Engineer: The target is a bacterial ferredoxin: MNNQKPSEPDVELADCIECGVCADLCPDVFEMTDAGYVRVIPQPVYPKDCVDEAIKHCPADCIRWNPQAPAGDES

The starting binder is an antibody Fv: VH: QVQLVESGGGVVQPGRSLRLSCAASGFTFSDYQMHWVRQTPDRGLEWVAIIRKTQGKKFYADSVKGRFTISRDNYKNTLYLQMNSLRAEDTAVYFCARLVVKKKDGLGEDYWGQGTLVTVSS VL: DIQMTQSPSTLSASVGDRVTITCRASQSVYNVVAWYQQKPGKAPKLLIYKASNLETGVPSRFSGSGSGTEFTLTISGLQPDDFVTYYCLQQLGIYTFGQGTKVEIK

This is the structural model for those sequences.
């Protein structure tokens, strides 16, 4: 399996308001930790539809798809 | 110091188009999501559209979806609303706004322009 | 779009009264609701964020409560400056204002 440049969601925790919306909408990808902040659950392939829904409904606009990394630097 | 100044309002016939502009100053424009909100005496405030800071995503109220397009020029610090297929129901004062959802540190303020009147009538 | 049904549309009260304004969402908006005050000729001013948090500089006579689909703004001991219009706003990515409540002097 080629994983040279996986597309993955990222959460800017400094902006997060800890509402739990993303974890409810896309629980395979986002979880609320016991400390109350959001963590991205590592996945081999991230489901685009539910991540996009979480991005749409994030009140703080703190979720994004990671920018594409250069293949030689990130592999 | 933050200023938002709308322009481009006027009287137009139904079915025509109008483009609103909002000149922003006093803050780093590209760091903020921006909104259009409209208001009438009988319907009050109605949210129209948002353009996000993250990846430039745009979302619209159902009442304007497919007819209005929000856009921004971060070089010119300007927000736009292209309004096509205008209807009488679109008559309102249109505000440019920087609406903040409070972060963990509790900081952030809303800023509103003074509004520009759009009248759609035959 | 998520509907926000705000009631009452108009509320008559006297200085010193306790009043309650309600918003109901057509589906859960979690706690992502704000309350705004708008004086004539002025921009709306944030009072309450995340359903129950008082904005800095807002008098403690204002309070908010609710989660999910039902939200309440309470003003305890109305003052002369409070006889203005109030809106709820859901901020779950796409926004919806309630219809507004005008608080009028009896």
């Amino acid at each position: 399996m080629n994983n040279q440049k996986p597309s993955e969601p990222d959460v800017e925790l400094a902006d997060c308001i800890e509402c739990g919306v993303c974890a409810d909408l896309c629980p395979d990808v986002f979880e609320m930790t016991d400390a109350g902040y959001v963590r991205v659950i590592p996945q081999p392939v991230y489901p685009k539809d539910c991540v996009d829904e979480a991005i749409k409904h994030c009140p703080a606009d703190c979720i994004r798809w990671n920018p594409q990394a250069p293949a030689g630097d990130e592999s | 110091q933050v200023q938002l100044v709308e322009s481009g309002g006027g009287v137009v016939q139904p079915g025509r188009s109008l483009r609103l502009s909002c000149a922003a100053s006093g803050f780093t424009f590209s760091d903020y999501q921006m909104h259009w909100v409209r208001q009438t005496p009988d319907r009050g405030l109605e949210w129209v559209a948002i353009i996000r800071k993250t990846q430039g995503k745009k979302f619209y109220a159902d009442s304007v979806k497919g007819r209005f397009t929000i856009s921004r020029d971060n070089y010119k610090n300007t927000l736009y609303l292209q309004m096509n297929s205008l209807r009488a129901e679109d008559t309102a004062v249109y505000f440019c706004a920087r609406l903040v959802v409070k972060k963990k540190d509790g900081l952030g303020e809303d800023y509103w322009g003074q509004g520009t009147l759009v009248t759609v009538s035959s | 779009d998520i509907q926000m049904t705000q009631s009452p549309s108009t509320l008559s009260a006297s200085v010193g009264d306790r009043v309650t304004i309600t918003c109901r969402a057509s589906q859960s908006v979690y706690n992502v609701v704000a309350w705004y005050q708008q004086k004539p000729g002025k921009a709306p001013k944030l009072l309450i964020y995340k359903a129950s948090n008082l904005e800095t500089g807002v008098p403690s006579r204002f309070s908010g409560s609710g989660s999910g689909t039902e939200f309440t703004l309470t003003i305890s001991g109305l003052q002369p400056d409070d006889f203005v219009t109030y809106y709820c706003l859901q901020q779950l990515g796409i926004y919806t204002f309630g219809q507004g409540t005008k608080v009028e002097i009896k």

Where do they meet?

Analyst: Mostly along the target's D15 to D24 and I55 to D61 stretches, both part loop and part helix. VH CDR-H3 and VL CDR-L1 face the first and reach across to target P59, while VH CDR-H2 lies along the second. Numbering is sequential along each chain, and binder residues carry a VH or VL label. All structures and binding effects here are a prediction model's presumably reasonable guesses, not measurements.

Engineer: The first trial makes K to P at VH position 103 and N to M at VL position 31. The lysine forms a salt bridge with target D15, and the asparagine grazes C19. True or false: the pair strengthens predicted binding.

Analyst: True, predicted binding improves, and this variant becomes the incumbent. VH P103 rests against target I17 and VL M31 against C19, while VH V101 picks up A60 and VL V32 picks up I17. Nonpolar contact may outweigh the lost salt bridge, but neither mutation can take the credit alone.

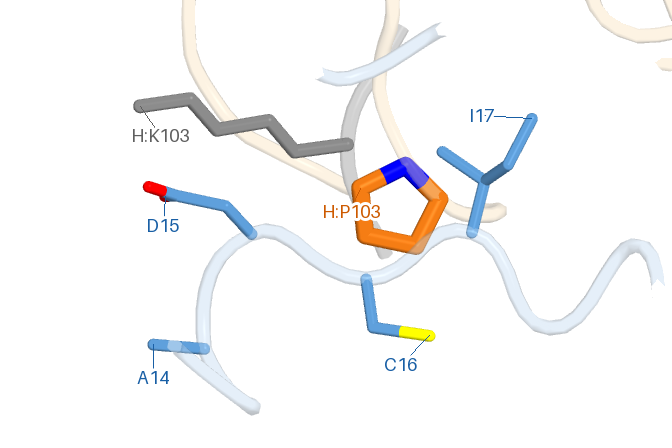
K to P at VH position 103 near target D15 and I17, with the old side chain gray, the new one orange and the target's residues blue. Only one of the repeated predictions is pictured each time, with dashes for its possible hydrogen bonds; only those that persist from model to model count as bonds in the text.

Engineer: Next is R to F at VH position 52. The arginine pairs with target D61 and hydrogen-bonds to the K56 and C58 backbone. Is the variant a stronger or weaker predicted binder than the incumbent?

Analyst: A weaker one, as modelled. Phenylalanine still touches target D61 but offers neither charge nor a hydrogen-bond donor, which probably explains the drop.

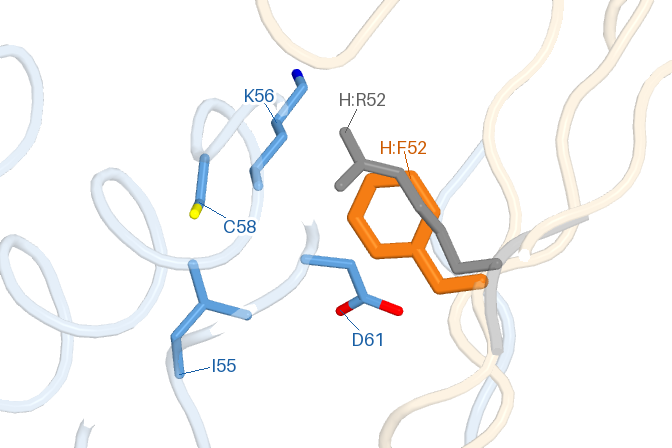
R to F at VH position 52, with target K56, C58 and D61.

Engineer: Now Q to L at VH position 55, with V to Y at VL position 32. The glutamine contacts target Q68, and the valine I17 and P59. Is this variant expected to outperform the incumbent?

Analyst: No, it is predicted to underperform badly, and no reliable pose emerges. Tyrosine may be too large for the valine's space, though the effects of the two mutations cannot be separated.

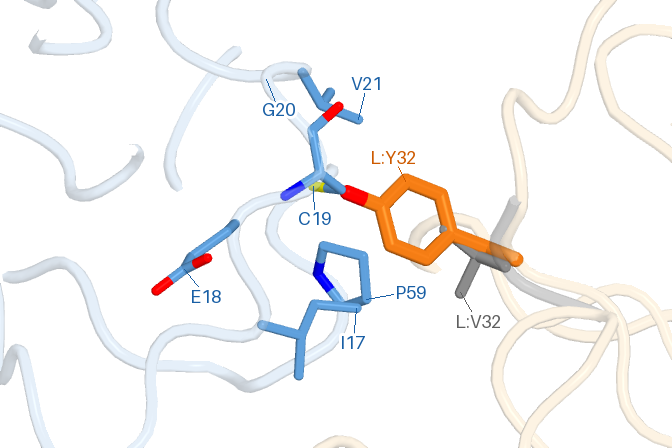
V to Y at VL position 32, overlaid on the earlier design's pose near target I17 and P59.

Engineer: Take R to D at VH position 52, replacing the arginine that holds target D61 and the nearby backbone. Pick the word for predicted binding: stronger or weaker?

Analyst: Far weaker in the prediction, with no dependable placement. Aspartate would put a negative charge beside target D61, so repulsion is plausible.

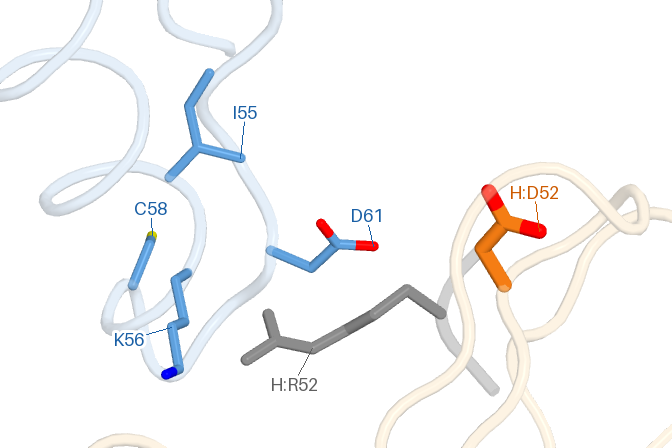
R to D at VH position 52, overlaid on the earlier design's pose near target K56, C58 and D61.

Engineer: VL I94, in CDR-L3, makes no consistent target contact. Would I to T at position 94 be a gain or a loss?

Analyst: A predicted gain, so it joins the incumbent. Threonine makes no lasting contact either. Elsewhere, VH Q33 gains a hydrogen bond to the target's P59 backbone and VH K53 a salt bridge with D15, while VH R52 loses C58 and VL V32 loses I17. The effect seems indirect, and the contacts leave its cause open.

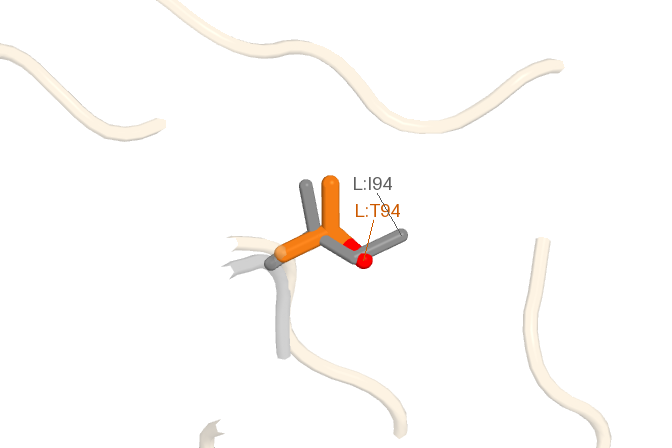
I to T at VL position 94, with no target residue near enough to draw.

Engineer: VH P103 sits against target I17. True or false: P to L at position 103 strengthens predicted binding.

Analyst: False; predicted binding gets weaker. Leucine keeps target I17 and VH K104 gains a salt bridge with E18, but VH Q33, VH K53 and VL K50 lose hydrogen bonds to the target backbone. Proline's rigidity may help shape CDR-H3.

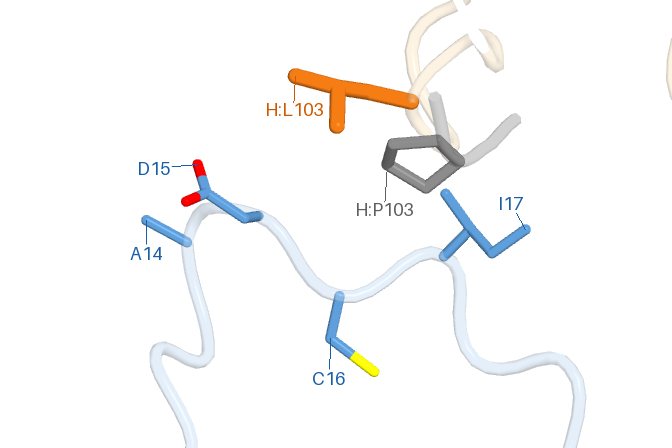
P to L at VH position 103, with target D15 and I17.

Engineer: VL Y30 lies against target V21 and D24, hydrogen-bonding to the latter. Does Y to N at position 30 give a stronger binder or a weaker one?

Analyst: A much weaker one, by prediction. Asparagine keeps target V21 and the D24 hydrogen bond, and adds a bond to the C19 backbone. However, the packing against D24 goes, as do VH R52's salt bridge and VH P103's contact with I17. The ring's broad surface probably helps seat the binder.

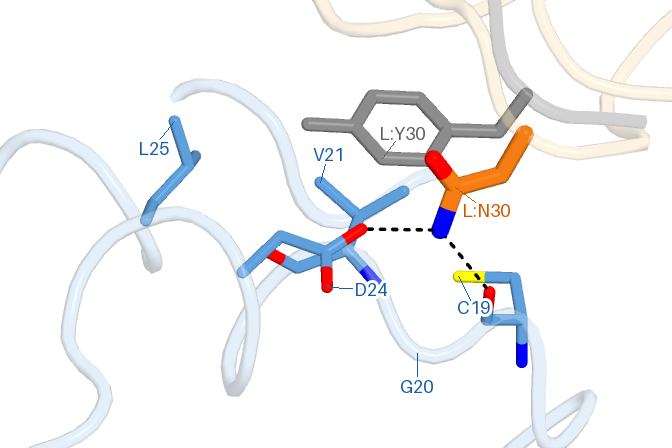
Y to N at VL position 30, with target C19, V21 and D24.

Engineer: VL L92 nestles against target V21 and H57. Is it correct that L to Q at position 92 outperforms the incumbent?

Analyst: Incorrect; its computed binding falls far short. Glutamine touches the same residues, and VH R52 trades the target's I55 backbone for C58. This patch apparently prefers a nonpolar partner.

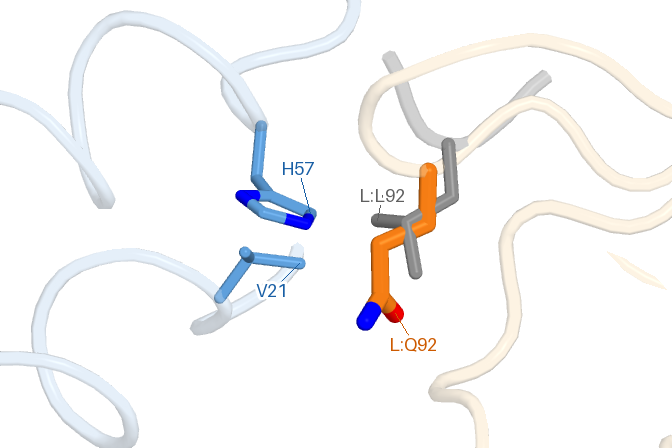
L to Q at VL position 92, with target V21 and H57.

Engineer: This trial pairs L to Q at VL position 92, beside target V21 and H57, with K to L at VH position 57, where lysine only brushes I55. Stronger or weaker?

Analyst: Much weaker, as computed. VH L57 also just brushes target I55. VL Q92 keeps its neighbours and adds a hydrogen bond to H57, while VH Q33 loses its bond to P59. The glutamine, damaging on its own, could account for the result.

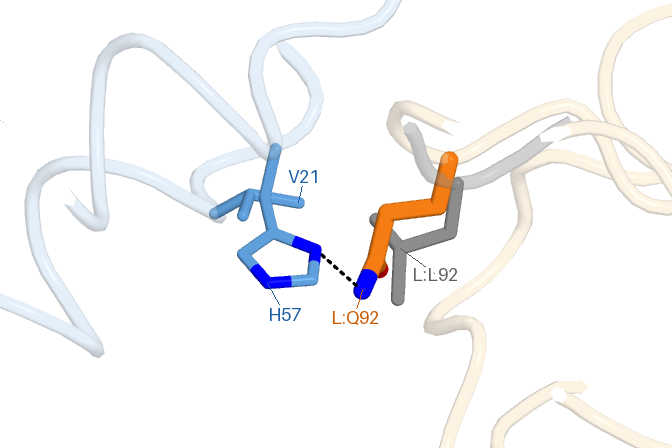
L to Q at VL position 92 in the paired variant, with target V21 and H57.

Engineer: VH R52 now bonds to the target's I55 and K56 backbone and pairs with D61. Would R to M at position 52 be a gain or a loss?

Analyst: A large predicted loss. Methionine reaches target D61 without those polar interactions, and VH Q33 and VH K53 lose bonds to the P59 and D61 backbone. Length alone seems insufficient.

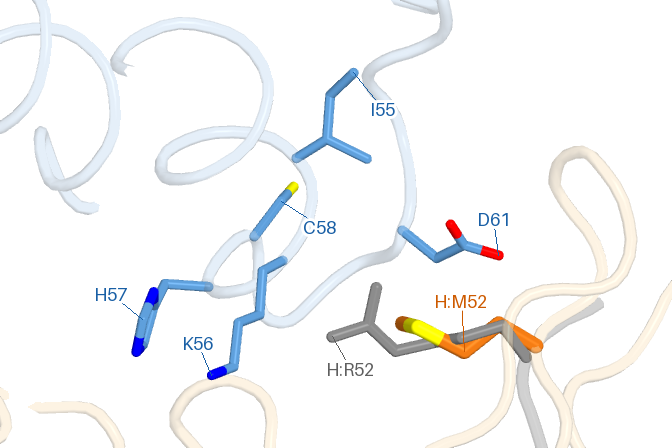
R to M at VH position 52, with target I55, K56 and D61.

Engineer: VH Q33, in CDR-H1, hydrogen-bonds to the target's P59 backbone. True or false: Q to R at position 33 strengthens predicted binding.

Analyst: False; modelled binding weakens. Arginine only skims target P59, A60 and D61, and VH K53 loses bonds to the A60 and D61 backbone. The longer, charged side chain may disturb CDR-H2.

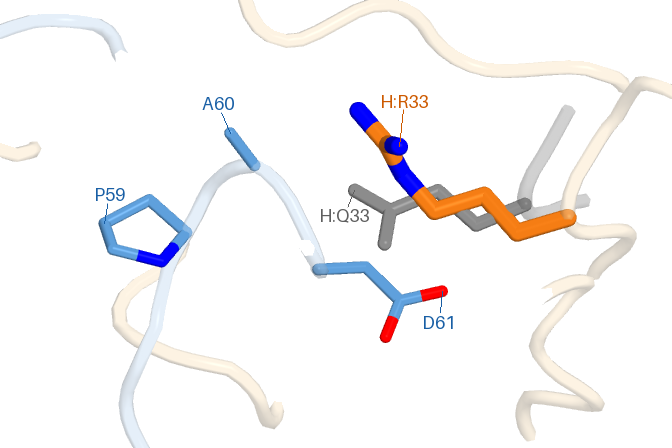
Q to R at VH position 33, with target P59, A60 and D61.

Engineer: Consider L to K at VL position 92, where leucine covers target V21 and H57. Which describes it better, a stronger binder or a weaker one?

Analyst: A far weaker predicted binder. Lysine retains both contacts, but VH R52 loses its salt bridge with target D61, and VH K53 a bond to that residue's backbone. As with glutamine, polarity seems poorly tolerated here.

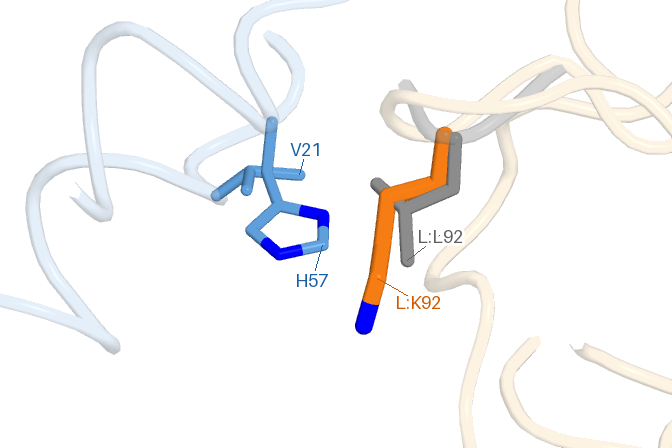
L to K at VL position 92, with target V21 and H57.

Engineer: Now R to K at VH position 52, with V to I at VH position 101. The arginine engages target I55, K56 and D61, and the valine I17 and P59. Does this outperform the incumbent?

Analyst: No, it underperforms in the prediction. Isoleucine adds target A60. Lysine bonds to the C58 backbone and touches D61 without a salt bridge. Charge alone may not replace arginine's branched set of donors, although either mutation could be responsible.

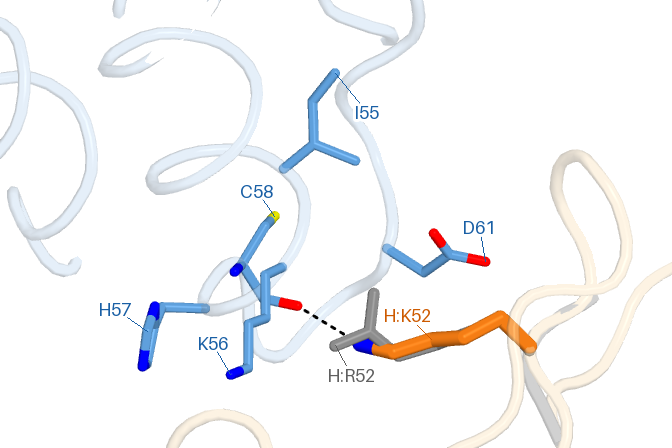
R to K at VH position 52, with target I55, K56, C58 and D61.

Engineer: VL G93 scarcely reaches target K56 and H57. Pick the word for G to F at position 93: stronger or weaker?

Analyst: Stronger, as predicted, making this the incumbent. Phenylalanine lies against target H57 and the pose shifts. VH P103 gains D15, VL V32 regains I17, VH R52 swaps its I55 and K56 bonds for C58, and VH Q33 loses P59. The ring probably supplies surface that glycine lacks, though the repositioning may also contribute.

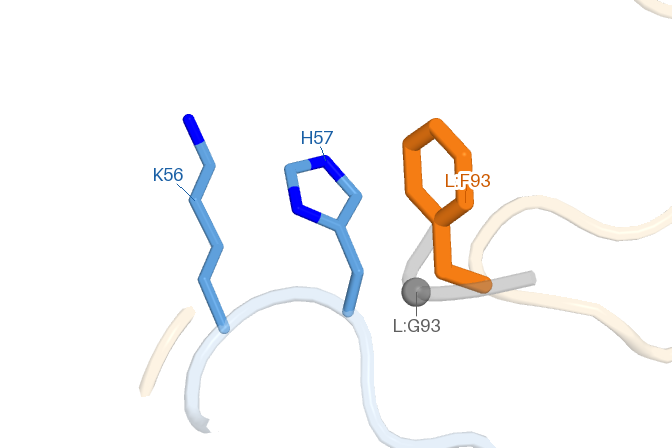
G to F at VL position 93, with target K56 and H57.

Engineer: Take K to L at VH position 57, with P to K at VH position 103. The old lysine grazes target K56, and the proline contacts D15 and I17. A gain or a loss?

Analyst: A predicted loss. VH L57 has no stable contact, while VH K103 touches target D15, C16 and I17 without a salt bridge. Losing proline's rigidity would fit the earlier leucine result at 103, but this trial does not isolate it.

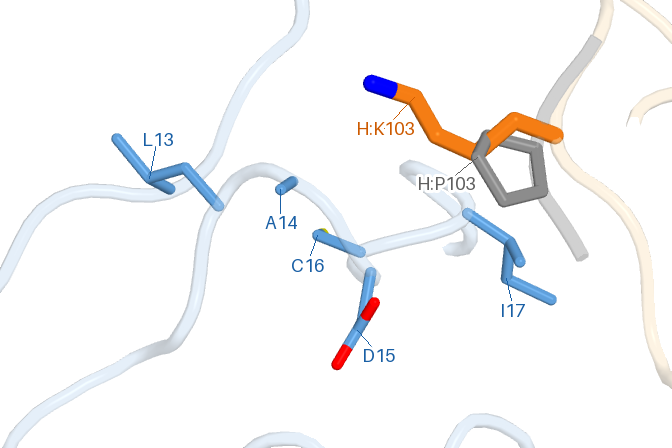
P to K at VH position 103, with target D15, C16 and I17.

Engineer: Which design is best overall?

Analyst: The one carrying VH P103 with VL M31, F93 and T94. Its predicted binding is far better than the starting design's, and its interface is modelled with confidence: VH: QVQLVESGGGVVQPGRSLRLSCAASGFTFSDYQMHWVRQTPDRGLEWVAIIRKTQGKKFYADSVKGRFTISRDNYKNTLYLQMNSLRAEDTAVYFCARLVVKPKDGLGEDYWGQGTLVTVSS VL: DIQMTQSPSTLSASVGDRVTITCRASQSVYMVVAWYQQKPGKAPKLLIYKASNLETGVPSRFSGSGSGTEFTLTISGLQPDDFVTYYCLQQLFTYTFGQGTKVEIK

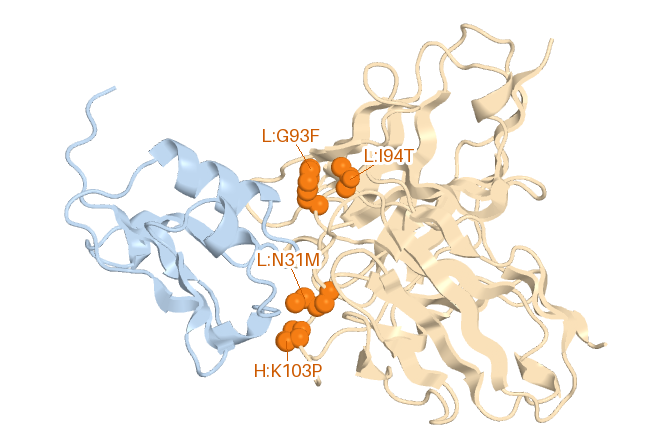
The final complex, with the target pale blue, the binder pale orange and side chains that differ from the start as orange spheres.

Engineer: What does this target want from a binder?

Analyst: The predictions favor nonpolar cover over target I17, C19 and P59, supplied by VH V101 and P103 with VL M31 and V32. They favor aromatic rings at VL 30, against target V21 and D24, and at VL 93, against H57. Polar anchors complete the interface: VH K53 and T54 bond to target D61, and VL K50 to the I17 backbone. Arginine fares best of the residues tried at VH 52, and in the final pose it bonds to the target's C58 and P59 backbone, without its earlier salt bridge. Threonine is favored at VL 94, apparently indirectly.

The predictions disfavor acidic or nonpolar residues at VH 52, arginine at VH 33 and giving up VH P103. They also disfavor polar replacements for VL L92, at least in the earlier pose, and possibly bulk at VL 32. An added hydrogen bond or salt bridge is a poor guide by itself, since several variants gain one and are still predicted to bind more weakly.